Variants of an antibody Fv against a DUF2845 protein

The target was a DUF2845 domain-containing protein from Gammaproteobacteria. The site considered here comprised a helix, the loop following it and parts of the neighbouring strands.

Target sequence: MMKTTLLAALLLLASLAQASSTLRCGSELISLGDSAWEVLRKCGEPVNQSQLGLKLQRDEYGLRYDVGVEEWIYGPRNGMYHILRFEGGRLRDIRSERNL

Starting Fv, heavy and light chains: VH: EVQLVQSGAEVKKPGESLKISCKGSGYTFTNYLIGWVRQMPGKGLEWMGIIFFSEGILRYSPSFQGQVTISADKSITTAYLQWSSLKASDTAMYYCARGPSTIDDPSKWLWGQGTLVTVSS VL: DIVMTQTPLSSPVTLGQPASISCRSSQSLVFSESKNLLSWLQQRPGQPPRLLIYEASNRASGVPDRFSGSGAGTDFTLKISRVEAEDVGVYYCMQDRELPVTFGGGTKVEIK

This is the structural model for those sequences.
Amino acid sequence: MMKTTLLAALLLLASLAQASSTLRCGSELISLGDSAWEVLRKCGEPVNQSQLGLKLQRDEYGLRYDVGVEEWIYGPRNGMYHILRFEGGRLRDIRSERNL
Amino acid sequence: EVQLVQSGAEVKKPGESLKISCKGSGYTFTNYLIGWVRQMPGKGLEWMGIIFFSEGILRYSPSFQGQVTISADKSITTAYLQWSSLKASDTAMYYCARGPSTIDDPSKWLWGQGTLVTVSS
Amino acid sequence: DIVMTQTPLSSPVTLGQPASISCRSSQSLVFSESKNLLSWLQQRPGQPPRLLIYEASNRASGVPDRFSGSGAGTDFTLKISRVEAEDVGVYYCMQDRELPVTFGGGTKVEIK
């Protein structure tokens, strides 16, 4: 009884998230590194947008600075939500999840 | 038919608050973004920031971050530009402009008539 | 930020003669594969800006065909084939390839 419940929970967790370097929006394609403006023009408005706070980052000279972190949610599309994370206005992560 | 109509000219004193408006009509307001532009007397155009209405998405130019507040009320198809405490250096003409749709639309910016703000003691 | 550099600052022109205005961007304005997100604006004395050209070469509705835009990438030109009295004003280039939107410094066209 407990073994089958744990296995089902693990399978559900494994099936909920997928990472990608690209996302297709109609005839357009977005990729990691794209600006938030470019993503907005290609994919349209997200169904949800959240400010997640600040993240410490380094430039190419090693200087530290803070950048804003945003999360945009698209979908559902084919039963999937697409969650985009932006850091300093640039797309850094695309993941797909069945449930939020 | 498509138009942006801005609120009337303002004469204010330093330290006063102000909220000016830009009402869009003749189009589906929530499909387009609105930007705000400052033009100081005898000077060029300066981008202040932008709002996308359906999600409340905001982006400020670095020069204006923390200096003004951009907002909107989609129920009356109106965008706003707001100061909590005006300075004499805020004396300028302020334009709103409607940018392209957030969906594969050409960059056909449409401009409001402007709102003159005069801040003097 | 993308820096937009316009030349000349002032363009005095004899009525009926051509005018040419240059705009250079510090970064490519190409969007997707072929669009150049560069606009030209006209501001007549005492009036708001008016869109003349969008996406480098497309005339906006109601703009006379004596106005033409050309260029790609980082180098763009606005031409007025025959300047008329109503063309007096300041002309700006504008990019919306990236935020913040940035403008050229303006070119004053005037009749000499």

Residues marked heavy or light belong to the binder, and numbering is sequential along each chain. All structures and binding outcomes were computational estimates, and none was measured.

(1) Light arginine 97 was changed to asparagine and light leucine 99 to arginine. The starting Fv, the first baseline, had no reliable pose from which to read contacts. With both swaps in place, the binder was predicted to underperform it. The pose stayed uncertain, leaving the loss unexplained.

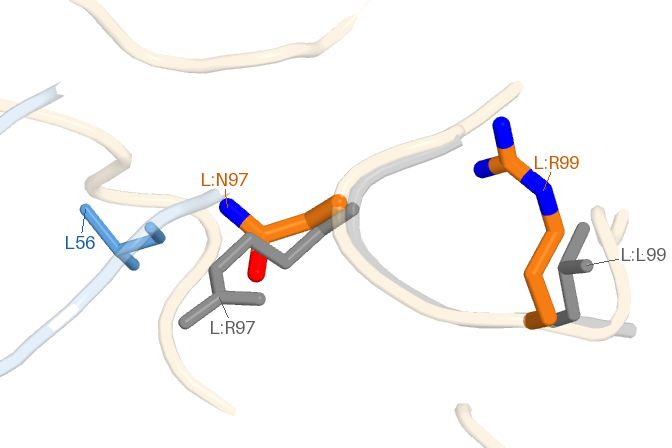
Light Asn97 and Arg99 near target Leu56, with the old binder overlaid on the new pose, old side chains gray, new ones orange and target residues blue. The close-ups each come from a single predicted structure, whose polar contacts are dashed; the text follows the consensus of the predictions, so the two can differ.

(2) Heavy aspartate 104, whose contacts were likewise unknown, was changed to serine. Carrying this swap, the binder was expected to attach less firmly. No dependable pose emerged to suggest why.

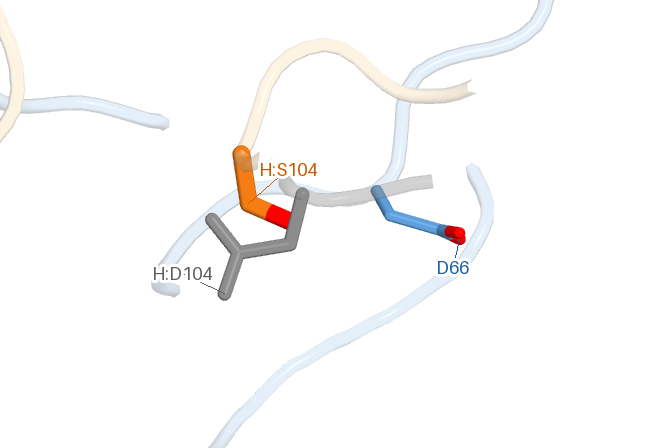
Heavy aspartate 104 to serine near target Asp66, with the old binder overlaid.

(3) Heavy serines 54 and 107, neither with assignable contacts, were both changed to aspartate. The variant showed a loss of predicted affinity. It too could not be placed reliably.

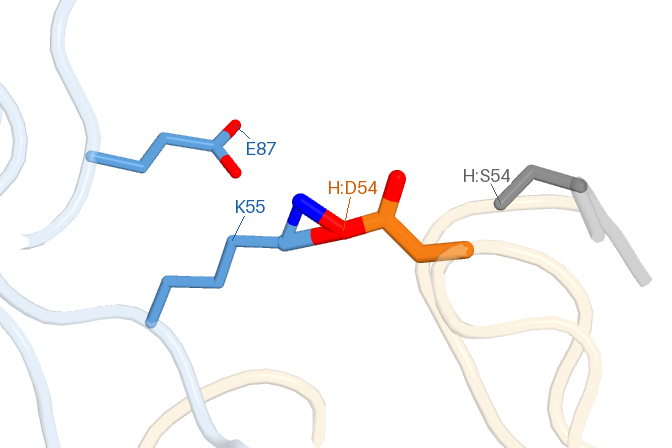
Heavy serine 54 to aspartate near target Lys55 and Glu87, with the old binder overlaid.

(4) Heavy glycine 56, in CDR-H2 and without known partners, was changed to serine. Relative to the baseline, predicted affinity was raised, and the swap was kept. Ser56 only grazed target Gln49, which hardly explained the gain; replacing a flexible glycine may have steadied the loop.

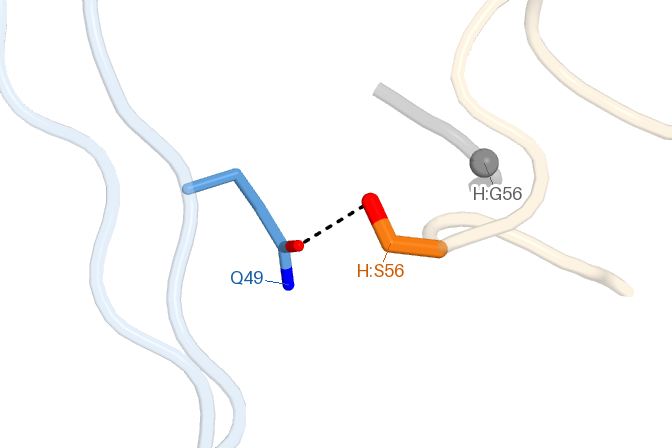
Heavy glycine 56 to serine near target Gln49, with the old binder overlaid.

(5) Heavy phenylalanine 53 was changed to proline and heavy isoleucine 57 to phenylalanine. Phe53 had made no consistent contact, while Ile57 had rested on target Trp72. The result was a large improvement in modelled binding, and this design became the baseline. Pro53 also lacked a steady partner, but Phe57 lay against target Ala36, Trp37, Leu40 and Trp72. The ring probably covered this hydrophobic patch more fully, although the swaps were not tested separately.

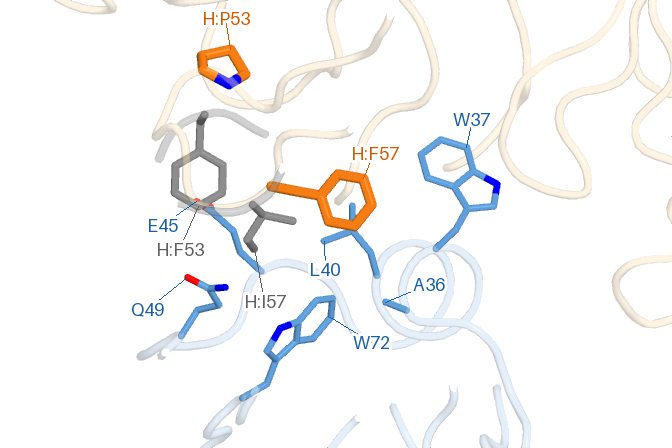
Heavy Pro53 and Phe57 with target Ala36, Trp37, Leu40 and Trp72.

(6) Heavy serine 101, a CDR-H3 residue without steady contacts, was changed to isoleucine. Once altered, the binder was predicted to grip about as tightly as the baseline, which was retained. Ile101 met target Leu40 and made a backbone hydrogen bond to target Arg41. Heavy Pro100 and Ser107 lost their contacts with Arg41, however, and heavy Asp104 approached the like-charged target Glu28, so gains and losses may have cancelled.

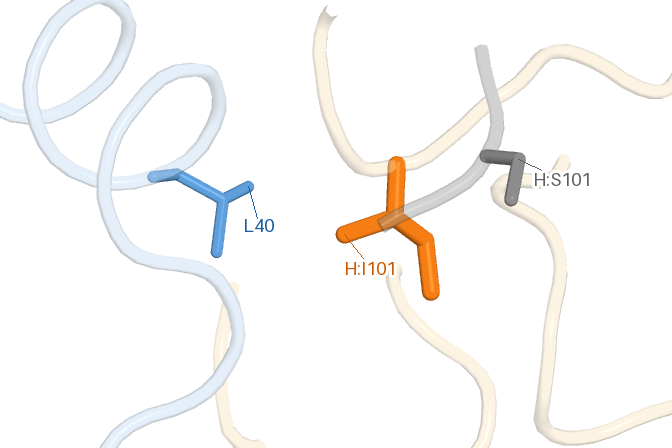
Heavy serine 101 to isoleucine beside target Leu40.

(7) Heavy phenylalanine 52, which had leaned on target Glu45, was changed to serine, together with the unengaged heavy serine 101 to isoleucine. With both in place, the binder outperformed the baseline in the predictions and replaced it. Ser52 hydrogen-bonded to Glu45, as did the backbone of heavy Ser54. Ile101 lay against target Leu40, Gly44 and Glu45, with a backbone bond to Arg41. Since Ile101 alone had been neutral, Ser52 apparently made the difference in this pairing, perhaps because a small hydroxyl suited the carboxylate better than a bulky ring.

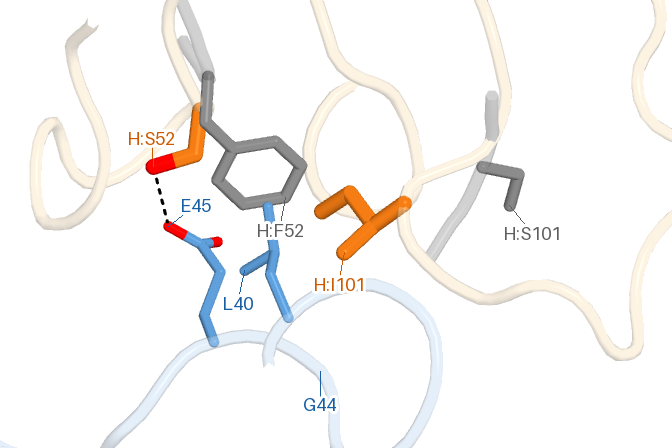
Heavy Ser52 and Ile101 with target Leu40, Gly44 and Glu45.

(8) Heavy serine 54 was changed to aspartate and heavy serine 107 to arginine. The former had hydrogen-bonded to target Glu45, and the latter had brushed target Arg41. Carrying both, the binder was expected to attach less firmly. Asp54 now sat beside Glu45 and Arg107 beside Arg41, while heavy Ser56 and Ile101 lost hydrogen bonds to those target residues. Like-charge repulsion at either position was a plausible cause.

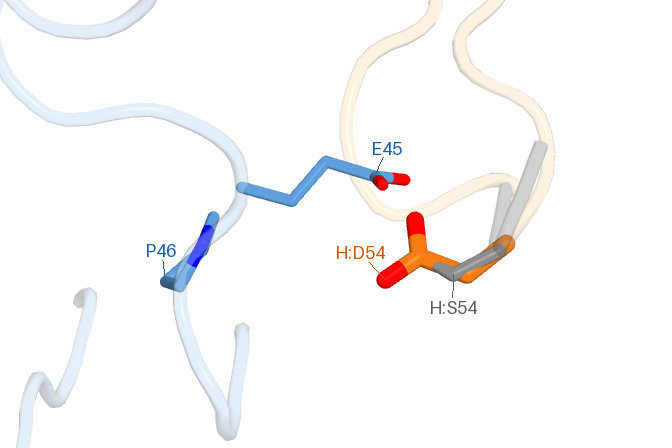
Heavy serine 54 to aspartate beside target Glu45 and Pro46.

(9) Heavy threonine 102 was changed to tryptophan and light leucine 99 to methionine. Thr102 had skimmed the end of the target helix, and Leu99 had rested on target Trp37. Predicted affinity was on a par with the baseline, and neither swap was kept. Trp102 lay on target Gly44 and Met99 preserved the Trp37 contact, suggesting room for other nonpolar residues without evident benefit.

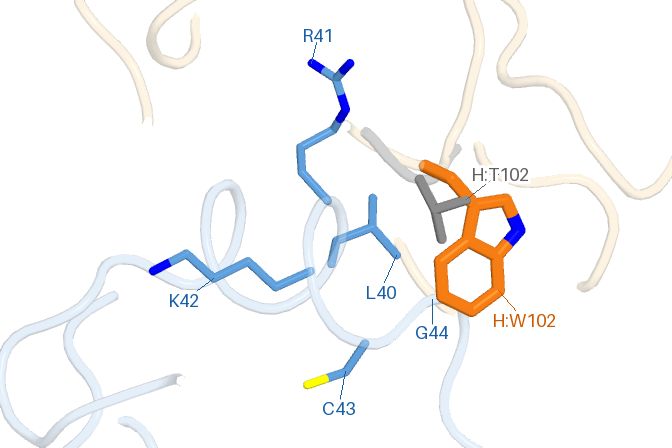
Heavy threonine 102 to tryptophan beside target Leu40 through Gly44.

(10) Heavy serine 52 was changed to asparagine and heavy serine 54 to isoleucine; both had hydrogen-bonded to target Glu45. Relative to the baseline, computed affinity was lowered. Asn52 kept a bond, but Ile54 merely pressed against Glu45, and heavy Ser56 lost its bond too. The thinner network around the carboxylate probably contributed.

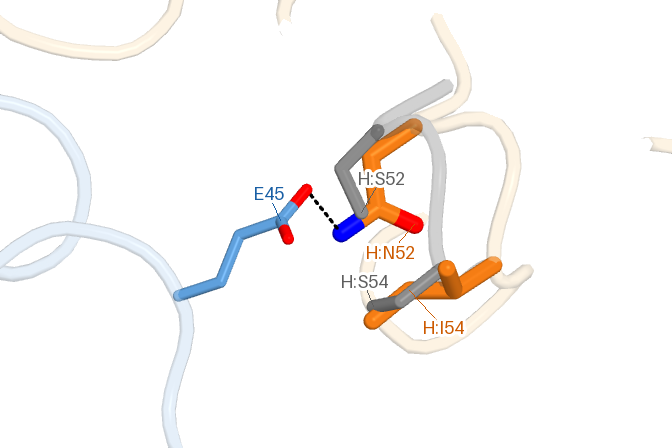
Heavy Asn52 and Ile54 beside target Glu45.

(11) Heavy serine 52 was changed to valine and light phenylalanine 31 to asparagine. Ser52 had bonded to target Glu45, while Phe31 had lain across target Glu38, Arg41 and Lys42. The result was a loss of modelled binding. Val52 touched Glu45 without bonding, and Asn31 made no lasting contact. Removing either the hydroxyl or the ring against the helix could have been responsible.

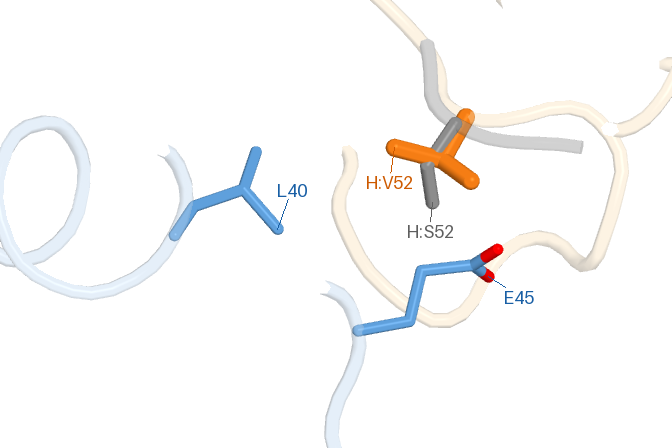
Heavy serine 52 to valine beside target Leu40 and Glu45.

(12) Heavy serine 54, a hydrogen-bond partner of target Glu45, was changed to arginine. Once this swap was made, the predicted grip about equalled that of the baseline, which stayed. Arg54 formed a salt bridge with Glu45 and bonded to the backbone of target Pro46, apparently compensating for the lost serine bonds.

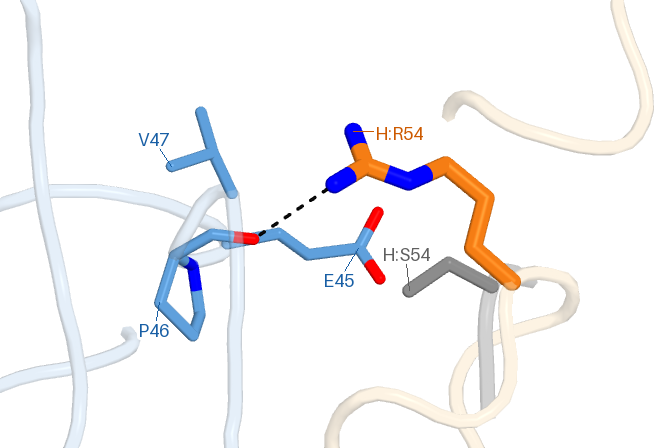
Heavy serine 54 to arginine beside target Glu45, Pro46 and Val47.

(13) Heavy phenylalanine 57, which had covered target Ala36, Trp37, Leu40 and Trp72, was changed to serine. With serine in place, the binder was predicted to underperform the baseline by a wide margin. It could no longer be positioned reliably. This isolated swap suggested that the ring was a hydrophobic anchor that a small polar residue could not replace.

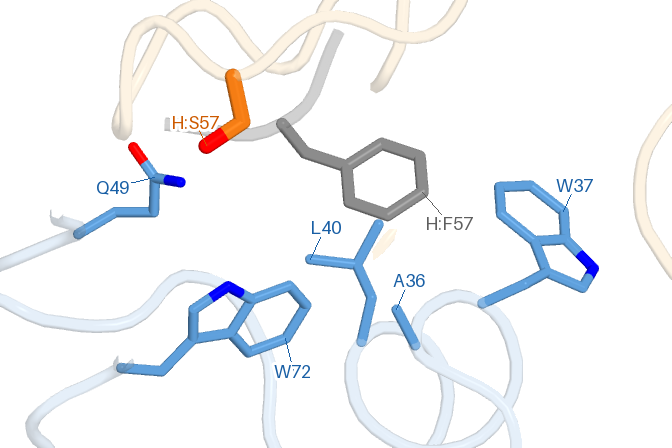
Heavy phenylalanine 57 to serine, overlaid on the earlier pose, with target Ala36, Trp37, Leu40 and Trp72.

(14) Light glutamate 98, in marginal contact with target Trp37, was changed to glutamine. Carrying it, the binder was expected to attach about as firmly, and the baseline stood. Gln98 remained equally peripheral, so the charge seemed dispensable.

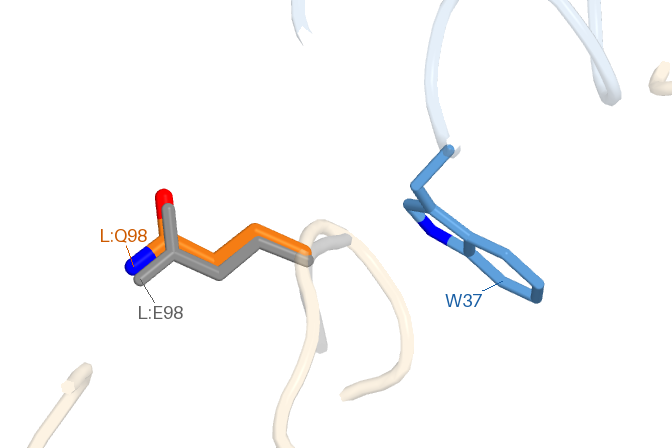
Light glutamate 98 to glutamine near target Trp37.

(15) The same light glutamate 98, at the edge of target Trp37, was changed to aspartate. The variant showed roughly unchanged predicted affinity and was not kept. Asp98 also just brushed Trp37, implying that side-chain length mattered little.

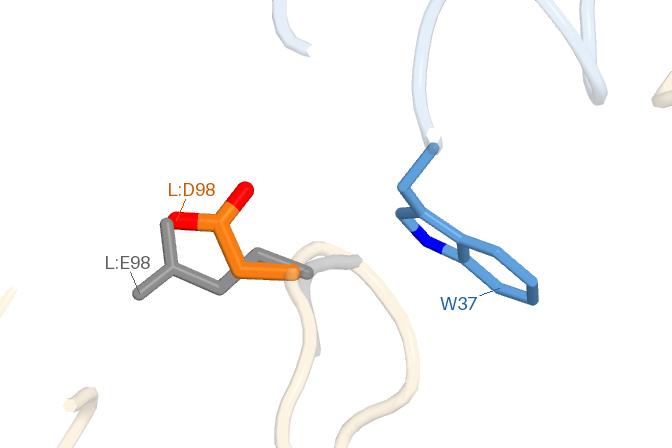
Light glutamate 98 to aspartate near target Trp37.

(16) Heavy asparagine 31, in CDR-H1 and without a steady partner, was changed to arginine. Computed affinity was neither appreciably raised nor lowered, and the baseline remained. Arg31 found no partner either, presumably lying outside the interface.

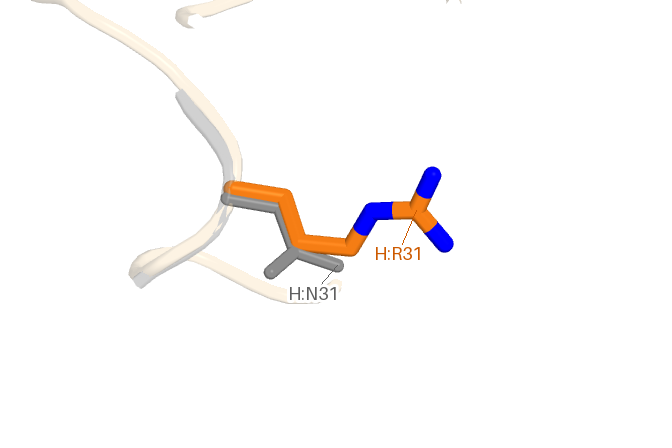
Heavy asparagine 31 to arginine, with no target residue close enough to draw.

(17) Heavy arginine 59 was changed to histidine and light phenylalanine 31 to lysine. Arg59 had formed a salt bridge with target Glu70, and Phe31 had covered target Glu38, Arg41 and Lys42. The result was a large loss of predicted binding. Neither replacement engaged the target steadily, and light Arg97 lost its backbone bond to target Trp37. The missing salt bridge and aromatic packing were both likely causes, but their shares could not be separated.

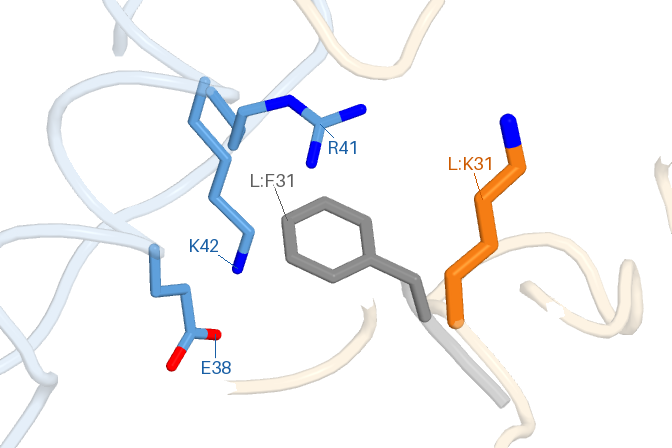
Light phenylalanine 31 to lysine near target Glu38, Arg41 and Lys42.

(18) Heavy isoleucine 103 was changed to valine. Ile103 had touched target Glu28 and Arg41, bonding backbone to backbone with the latter. Once altered, the binder was predicted to grip about as tightly as the baseline, which was kept. Val103 preserved these contacts, so the extra methyl group appeared unnecessary.

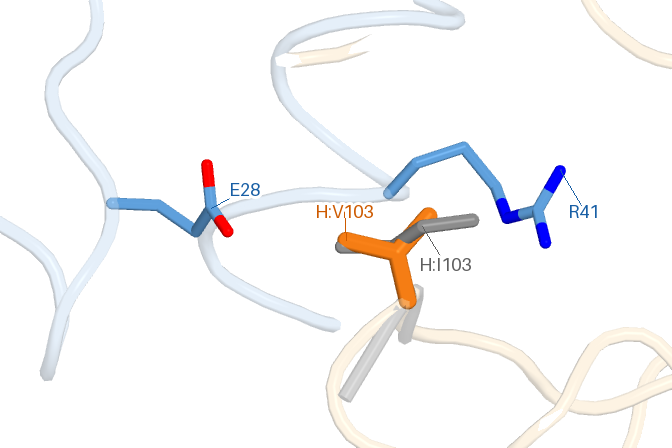
Heavy isoleucine 103 to valine beside target Glu28 and Arg41.

Design 7 was the best overall, with a confidently modelled interface and far better predicted binding than the start. It carried heavy Ser52, Pro53, Ser56, Phe57 and Ile101, with the light chain unchanged.

Final sequence: VH: EVQLVQSGAEVKKPGESLKISCKGSGYTFTNYLIGWVRQMPGKGLEWMGIISPSESFLRYSPSFQGQVTISADKSITTAYLQWSSLKASDTAMYYCARGPITIDDPSKWLWGQGTLVTVSS VL: DIVMTQTPLSSPVTLGQPASISCRSSQSLVFSESKNLLSWLQQRPGQPPRLLIYEASNRASGVPDRFSGSGAGTDFTLKISRVEAEDVGVYYCMQDRELPVTFGGGTKVEIK

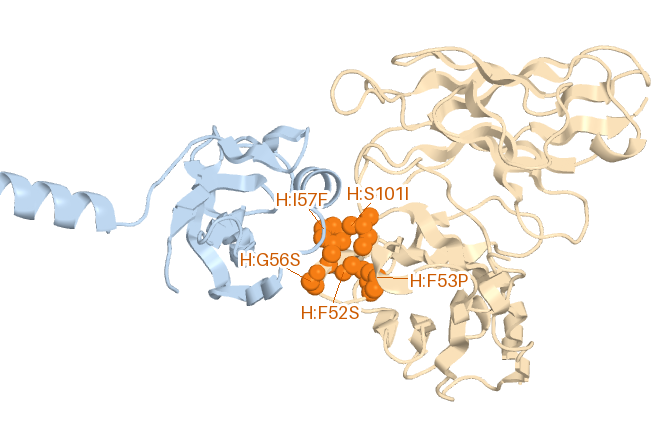
The final complex, with the target pale blue, the binder pale orange and side chains differing from the start as orange spheres.

The predictions favored an aromatic residue at heavy 57 against target Ala36, Trp37, Leu40 and Trp72, with nonpolar heavy Leu33, heavy Ile50 and light Leu99 also surrounding Trp37. Around target Glu45 they favored small hydrogen-bond donors at heavy 52, 54 and 56, although arginine served about equally at 54. Aliphatic residues at heavy 101 and 103 supplied packing and backbone bonds to target Arg41. The preferred design also kept light Phe31 against the helix, and salt bridges from heavy Arg59, light Asp96 and light Arg97 to target Glu70, Arg41 and Glu38, respectively.

The clearest thing to avoid was a small polar residue at heavy 57. On the evidence of paired swaps, the predictions also disfavored placing like charges beside target Glu45 or Arg41, removing hydrogen bonds to Glu45, and giving up light Phe31 or heavy Arg59.